Designing a minibinder against LptC

The target is LptC, a periplasmic lipopolysaccharide export protein from a Gemmatimonadota bacterium: MSRIHARYGGRAALVGLLLLVAGCEETTTTNVVSEELVRLEADNLVLGMEHEITQSGVRYAQLHADTAYYYQNEGKYELHQLSLVVYTTTGVERATMTSEWGELTEANESMIARRNVVLLLPDRDGKLETSELHYDPVNERFWSDSATVFTEGTRVTRGTGFESDLNFQNVSVTGASIRGRSPLRF

The starting binder has 91 residues: IKSVEVVRTPNGRLFVIIRAKNQILIMKLPILDENKLYSLPQTYGLDGSDVHITINAYRDDKYVYIRVILEYKDENGKDVYLEYEFEVPLQ

In silico complex, binder last:
Amino acid sequence: MSRIHARYGGRAALVGLLLLVAGCEETTTTNVVSEELVRLEADNLVLGMEHEITQSGVRYAQLHADTAYYYQNEGKYELHQLSLVVYTTTGVERATMTSEWGELTEANESMIARRNVVLLLPDRDGKLETSELHYDPVNERFWSDSATVFTEGTRVTRGTGFESDLNFQNVSVTGASIRGRSPLRF
Amino acid sequence: IKSVEVVRTPNGRLFVIIRAKNQILIMKLPILDENKLYSLPQTYGLDGSDVHITINAYRDDKYVYIRVILEYKDENGKDVYLEYEFEVPLQ
Repeated sequence: MSRIHARYGGRAALVGLLLLVAGCEETTTTNVVSEELVRLEADNLVLGMEHEITQSGVRYAQLHADTAYYYQNEGKYELHQLSLVVYTTTGVERATMTSEWGELTEANESMIARRNVVLLLPDRDGKLETSELHYDPVNERFWSDSATVFTEGTRVTRGTGFESDLNFQNVSVTGASIRGRSPLRF
Repeated sequence: IKSVEVVRTPNGRLFVIIRAKNQILIMKLPILDENKLYSLPQTYGLDGSDVHITINAYRDDKYVYIRVILEYKDENGKDVYLEYEFEVPLQ
């Protein structure tokens, strides 16, 4: 308790005197009015959001968003300019995902990423691009039902979606084209 | 934590603004019934720490009284306790 005490120590030690100062002096509202806050529909706004996702007490992932809007009635965050870094159990970055928009459900930490979704898998020189990506911790998978392009080195696979386990050990592009307008391998 | 402030908008809503080194948290207060005590606990990750935030709010017929309490561990693992108090006229 004896740490950094902005106003606490003075208020606690001199209760009668500090209360009179606080009770008599103004917290002026004329200096801190913002018209932009009138339009805020969310309950909380976070600039520079950081959120850690754990599995069995071990850090699994770190989420960042430039802007996050929290809607208490829905228990959801609306995220803008988001990134997600997925870690190994030893703390090495295994995957990085970015998108322009996202939604995080607070109760179970499920997430939807939308618009310019890019997933990087450095261990396999992989880049996966799609318009929508789902993180589903309940069923322990990542998936998309949107057009997907997966590049591994020189190999490019195109399909109508993808699915993967949470550690990206088994990444599968669904609906992949067998006929070659792309350099698919068989 | 760099600062804590309370803002009232032209339509009478109150917001608590917490500025950290690289983050800003803006929390909209519920509409307060007269002579009712509100305690609004939340936890946010700010500046690499889980910051426990408690907003206590109370209004009478003239003022809203707001106490913002922050509890977290600093970069050295040391406990930090910060308390901010505000009196805001009901106009």

The site is a target strand running from D43 to L47, with helical L37 and V38 nearby. The binder's third strand pairs with it, backbone to backbone, through I24, I26 and K28. Binder T9, F15 and I26 rest against target L37, while binder Q42 and Y44 hydrogen-bond to target N44.

All structures and binding effects here are computed and would need confirming by experiment. Each mutant is built from the parent, the best design so far, and every edit is in the binder.

1. Do D79->A and Y84->E help or hurt? Neither, by prediction, so the parent stays. Position 79 loses a faint touch on target R3, and E84 only brushes target G9 and G10. The binder shifts, trading a hydrogen bond to target L40 for others to L37 and V38.

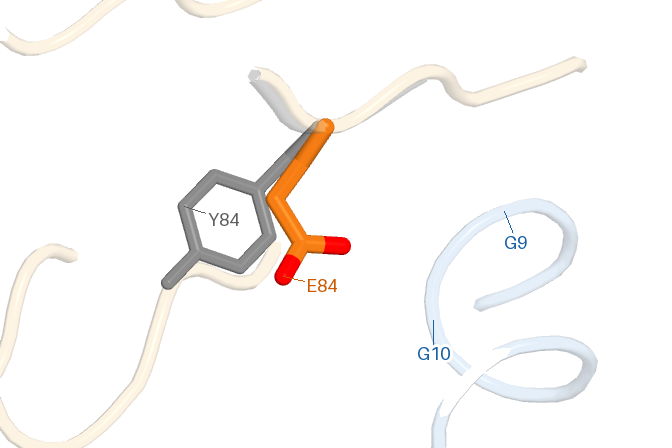
Y84->E near target G9 and G10, with the old side chain gray, the new one orange and the target's residues blue. Here and below, any dashes link polar atoms that lie close in one sampled model; the description keeps to bonds found in a majority of the models.

2. Do E83->K and E87->K strengthen the binder's hold? No, predicted binding stays roughly where it was. Binder E83 only grazes target R7 and Y8, and neither lysine finds a partner, so reversing these charges probably disturbs little.

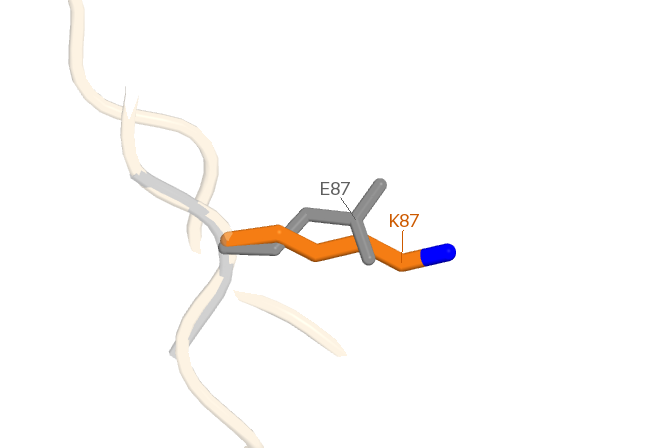
E87->K, with no target residue close enough to draw.

3. Are F15->I, I26->L, Y81->L and F86->Y worth making? Probably not; binding is predicted to fall sharply. Binder positions 15 and 26 leave target L37 for S34 and V33, and binder T9 loses L37 too. L81 touches nothing, while Y86 meets target I4. The edits remain hydrophobic, so the likely problem is shape: the cluster around L37 comes apart.

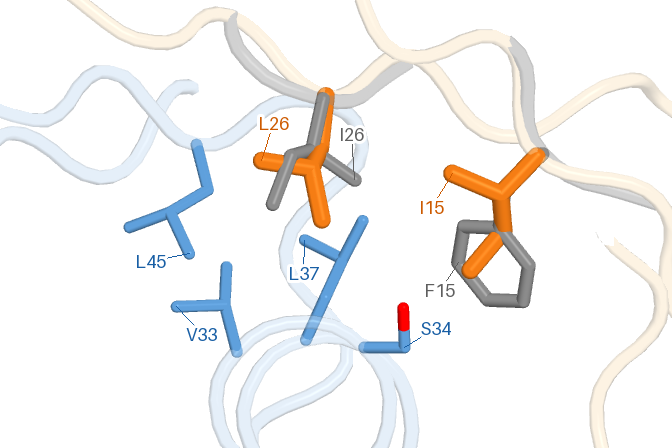
I26->L and F15->I beside target V33, S34, L37 and L45.

4. Would a mutant with I17->G and E85->R be preferred over the parent? No; neither is predicted to bind better. These positions have no steady target contact before or after. As the binder moves, its R13 gains hydrogen bonds to the target backbone and its K28 loses some, changes that may cancel.

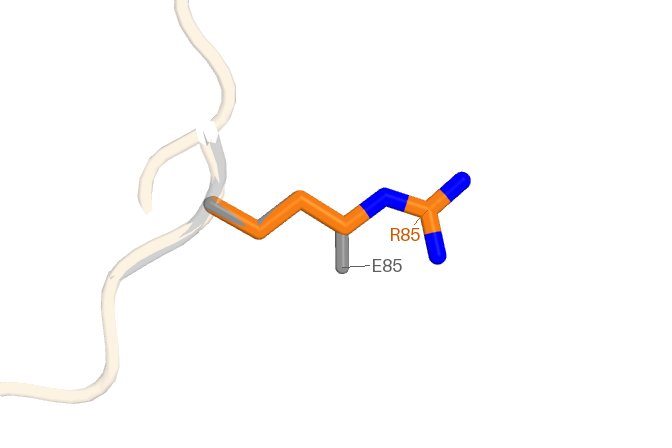
E85->R, with no target residue within drawing range.

5. Do R8->Q, K78->N, Y81->R and Y84->F help or hurt? Neither is expected, and the parent stands. Position 8 loses a light touch on target V33, position 81 drifts from target I4 and H5 to V15, and the other two remain out of contact. Little appears to be at stake.

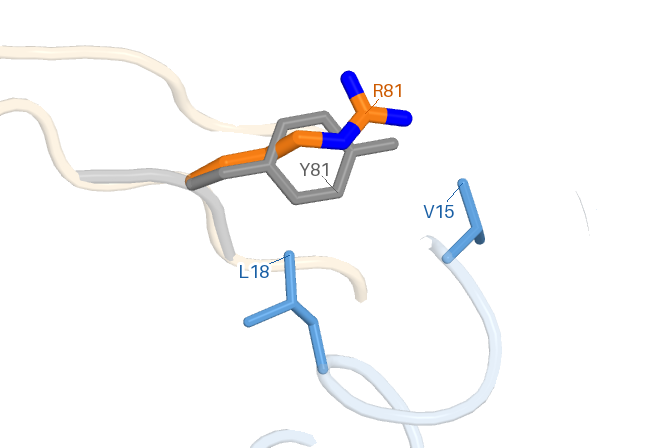
Y81->R near target V15 and L18.

6. Do N22->D and P89->E strengthen binding? Yes, they are predicted to, and this mutant becomes the parent. Binder N22 brushes target L47 and G48, D22 brushes only L47, and position 89 has no steady contact either way. Removing a proline may suit the binder's last strand, but the contacts do not explain the gain.

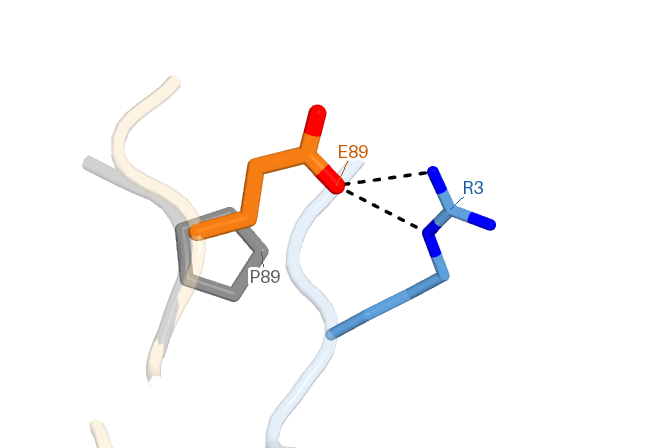
P89->E with target R3 nearby.

7. Is it worth trying E5->A and L82->A? Probably not; weaker binding is predicted. Binder A5 picks up target L19, while A82 loses leucine's faint contacts with target Y8 and R11. Binder Q23 stops resting against target G48, but binder N11 and R13 gain hydrogen bonds, leaving the cause unclear.

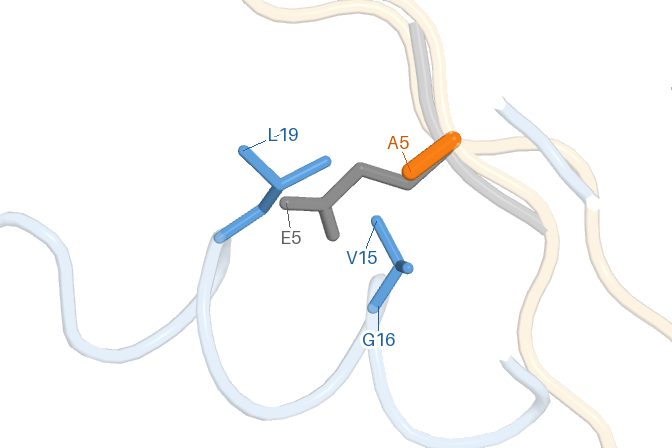
E5->A near target V15, G16 and L19.

8. Would R8->V, L25->Q, D79->G and Y84->R give a preferred mutant? No, the parent is predicted to bind far better. Positions 8 and 79 end up without contacts, and R84 leaves target Y8 to graze L18 and C24. Binder Q25 lies against target V46, putting a polar amide on a greasy surface. That mismatch may contribute, along with lost contacts to target L37, N44 and G48.

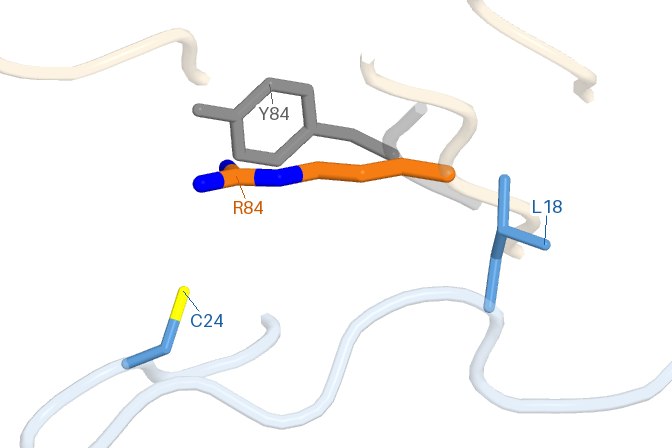
Y84->R beside target L18 and C24.

9. Do N11->Q and E83->D help or hurt? They hurt predicted binding. Binder N11 sits against target V38, but the longer glutamine hardly reaches it, suggesting that this loop suits the shorter amide. D83 merely swaps one set of glancing contacts for another near the target's N-terminus.

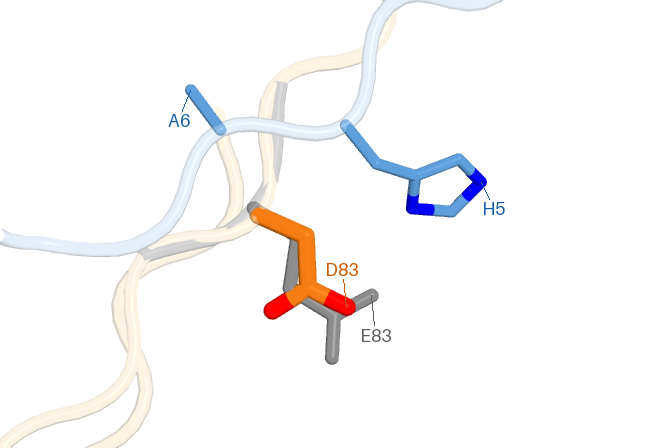
E83->D near target H5 and A6.

10. Do V6->E, T9->S, Q42->E and Q91->L strengthen the hold? No, predicted binding gets much weaker. Serine lacks threonine's methyl group, and position 9 loses its snug fit on target L37 and V38. Binder E42 loses the hydrogen bond to target N44, L91 leaves target M1, and E6 touches nothing. Any of these could contribute, including a charge at position 6 unsettling the fold.

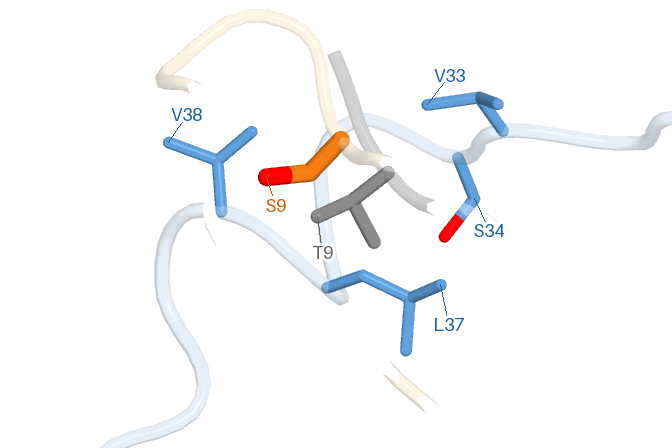
T9->S beside target V33, S34, L37 and V38.

11. Are R8->Q, L25->V, K28->R and Y44->F worth making? Probably, yes. A gain in binding is predicted, and all four pass into the new parent. Binder R28 keeps the strand pairing and adds a salt bridge to target D43. V25 settles onto target V46, which leucine only brushed, and Q8 hydrogen-bonds to target S2. F44, lacking a hydroxyl, gives up its hydrogen bond to target N44 but still lies against V46. Binder R13 also engages the backbone of target L37 and V38. No single edit can claim the gain.

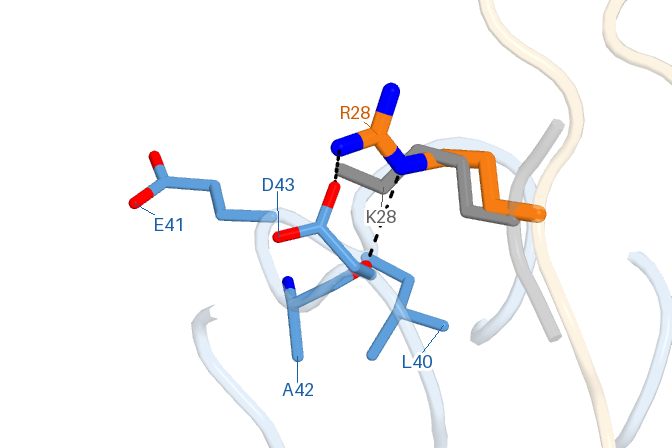
K28->R beside target L40, E41, A42 and D43.

12. Would a mutant with Q8->R, V25->L, R28->K and V88->F be preferred? No, the parent is predicted to bind better. The three reversions remove the hydrogen bond to target S2, the close fit on V46 and the salt bridge to D43, and binder R13 lets go too. This supports their value as a group, although F88 also loses valine's contact with target I4.

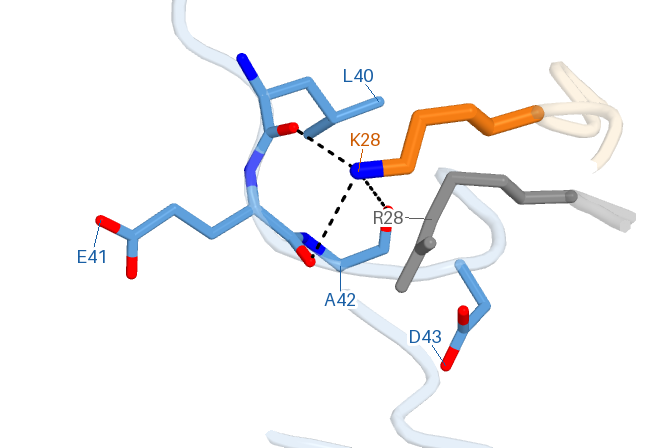
R28->K beside target L40 through D43.

13. Do Q23->T and Q91->H help or hurt? Neither, in the prediction, so they are dropped. Binder T23 rests on target G48 and hydrogen-bonds to its backbone just as glutamine does, so a smaller polar residue seems sufficient. H91 loses only a passing touch on target S2.

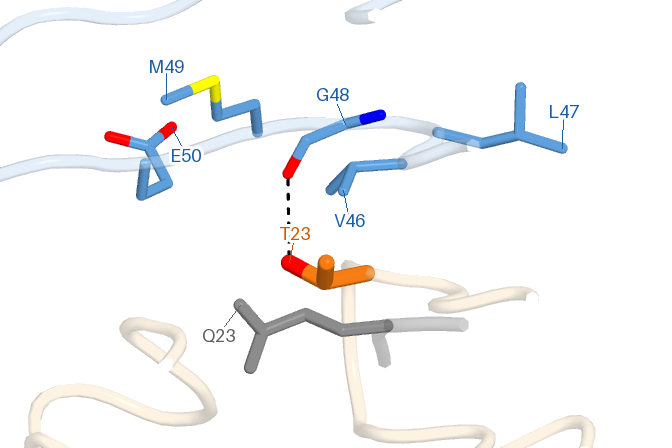
Q23->T alongside target V46 through E50.

14. Do R28->P and E85->R strengthen binding? No, it is predicted to weaken greatly. Position 28 loses its pairing and salt bridge with target D43 and its hydrogen bond to A42. Proline has no backbone NH to donate and fits poorly in a paired strand. R85 also loses a backbone bond to target R7, but that edit appears harmless in mutant 4, making proline the likelier cause.

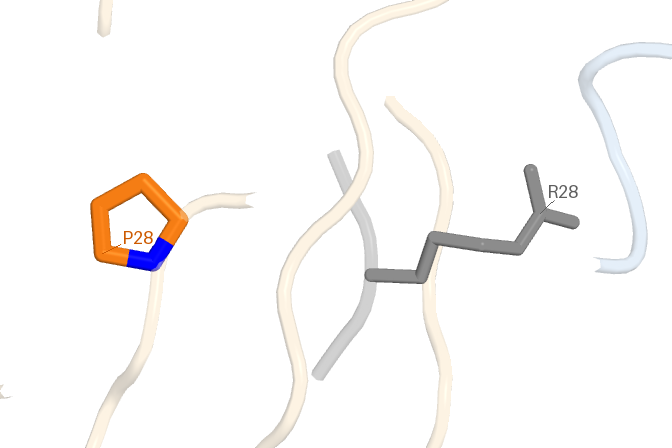
R28->P, with no target residue near enough to show.

15. Is it worth making F44->Y and G45->R? Probably, yes. Binding is predicted to improve, and this becomes the parent. With its hydroxyl restored, binder Y44 hydrogen-bonds to target N44 and Y77, and it lies against V46, M49 and Y77. Binder R45 rests along target E50, which glycine hardly touches, placing a positive charge beside an acidic residue. Both edits plausibly contribute.

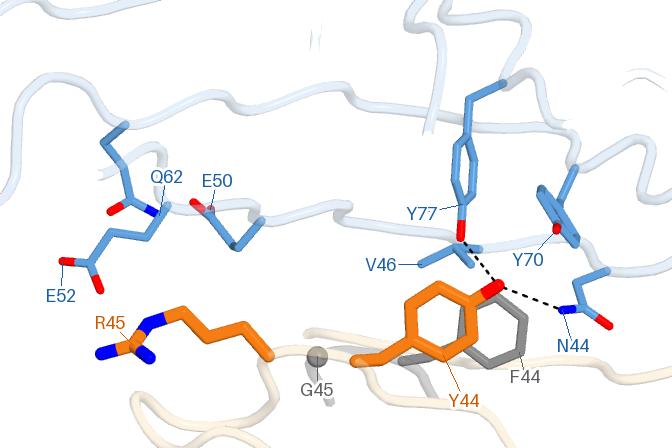
F44->Y and G45->R among target N44, V46, E50, E52, Q62, Y70 and Y77.

16. Would M27->Q, L82->R, E85->A and F86->N give a preferred mutant? No, the parent's predicted binding is far stronger. Binder Q27 replaces methionine's packing on target N44 with a hydrogen bond. Positions 85 and 86 lose faint contacts near the target's N-terminus, and 82 has none either way. Binder Y44 loses target M49 and Y77, which may outweigh the new bond.

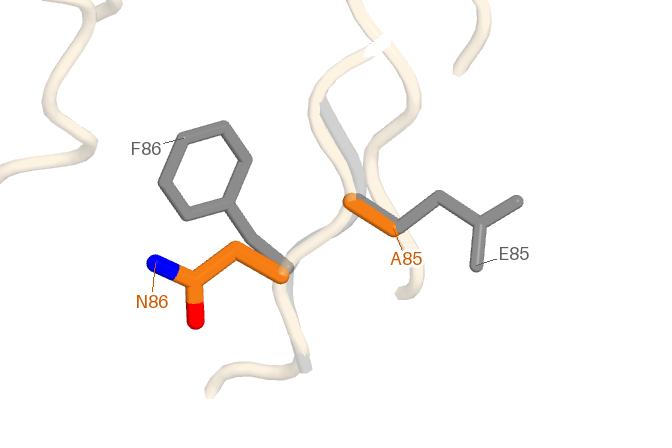
E85->A and F86->N, with no target residue close enough to draw.

17. Do N11->R, R45->Y, Y84->L and E89->Y help or hurt? They are predicted to hurt. Binder R11 loses asparagine's hydrogen bond and close fit at target V38, and nearby R13 loses its hold on that helix. Y45 still lies on target E50 but has no positive charge, L84 meets target L18, and Y89 touches nothing. As in mutant 9, a longer residue at 11 accompanies the decline.

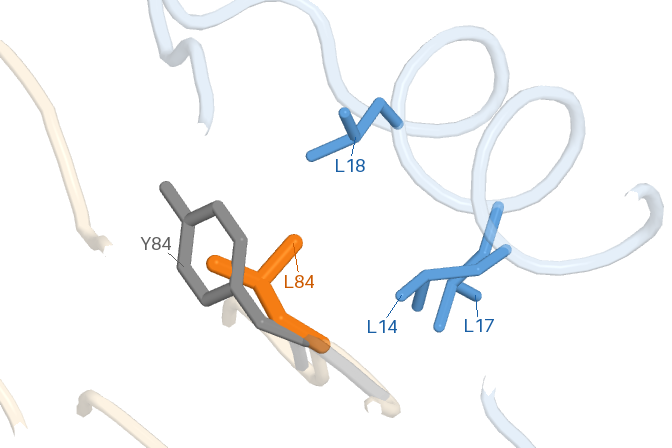
Y84->L near target L14, L17 and L18.

18. Do Q8->R and R45->K strengthen the hold? No, predicted binding is about the same, and the parent remains. Position 8 has no steady contact either way. Binder K45 stays on target E50 and adds a salt bridge to E52 and a hydrogen bond to Q62. Either basic residue seems to serve, and extra contacts need not bring a gain.

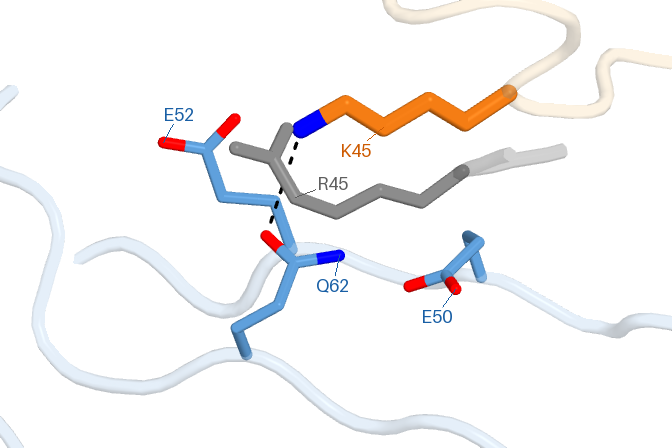
R45->K beside target E50, E52 and Q62.

The best design is mutant 15, predicted to bind far better than the start. It carries R8->Q, N22->D, L25->V, K28->R, G45->R and P89->E, with Y44 restored, and its modelled interface is a confident one.

Its sequence is: IKSVEVVQTPNGRLFVIIRAKDQIVIMRLPILDENKLYSLPQTYRLDGSDVHITINAYRDDKYVYIRVILEYKDENGKDVYLEYEFEVELQ

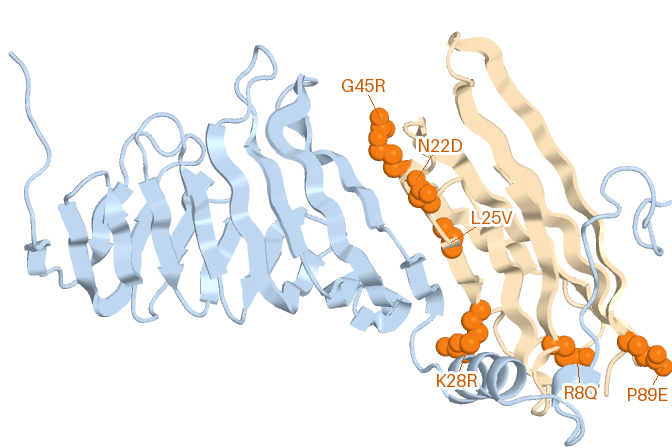
The final complex, with the target pale blue, the binder pale orange and side chains that differ from the start as orange spheres.

The predictions favor a binder that keeps I24, I26 and R28 paired with target L47, L45 and D43. Along this strand they favor a compact hydrophobic valine at 25 against target V46, methionine at 27 against target N44, and arginine at 28 for the charge of target D43. Binder position 23 accepts glutamine or threonine at target G48.

At the target's L37 and V38, the models favor close packing by binder T9, F15 and I26, with N11 and R13 bonding to the backbone. On the neighboring binder strand, they favor tyrosine at 44 reaching target N44, M49 and Y77, and arginine or lysine at 45 by target E50.

They disfavor proline in the paired strand, longer residues at binder 11, glutamine at 25 or 27, and reshaping the cluster around target L37. Contacts from the binder's last strand come and go as the pose shifts and look undependable. Because every mutant combines edits, each of these preferences remains an inference.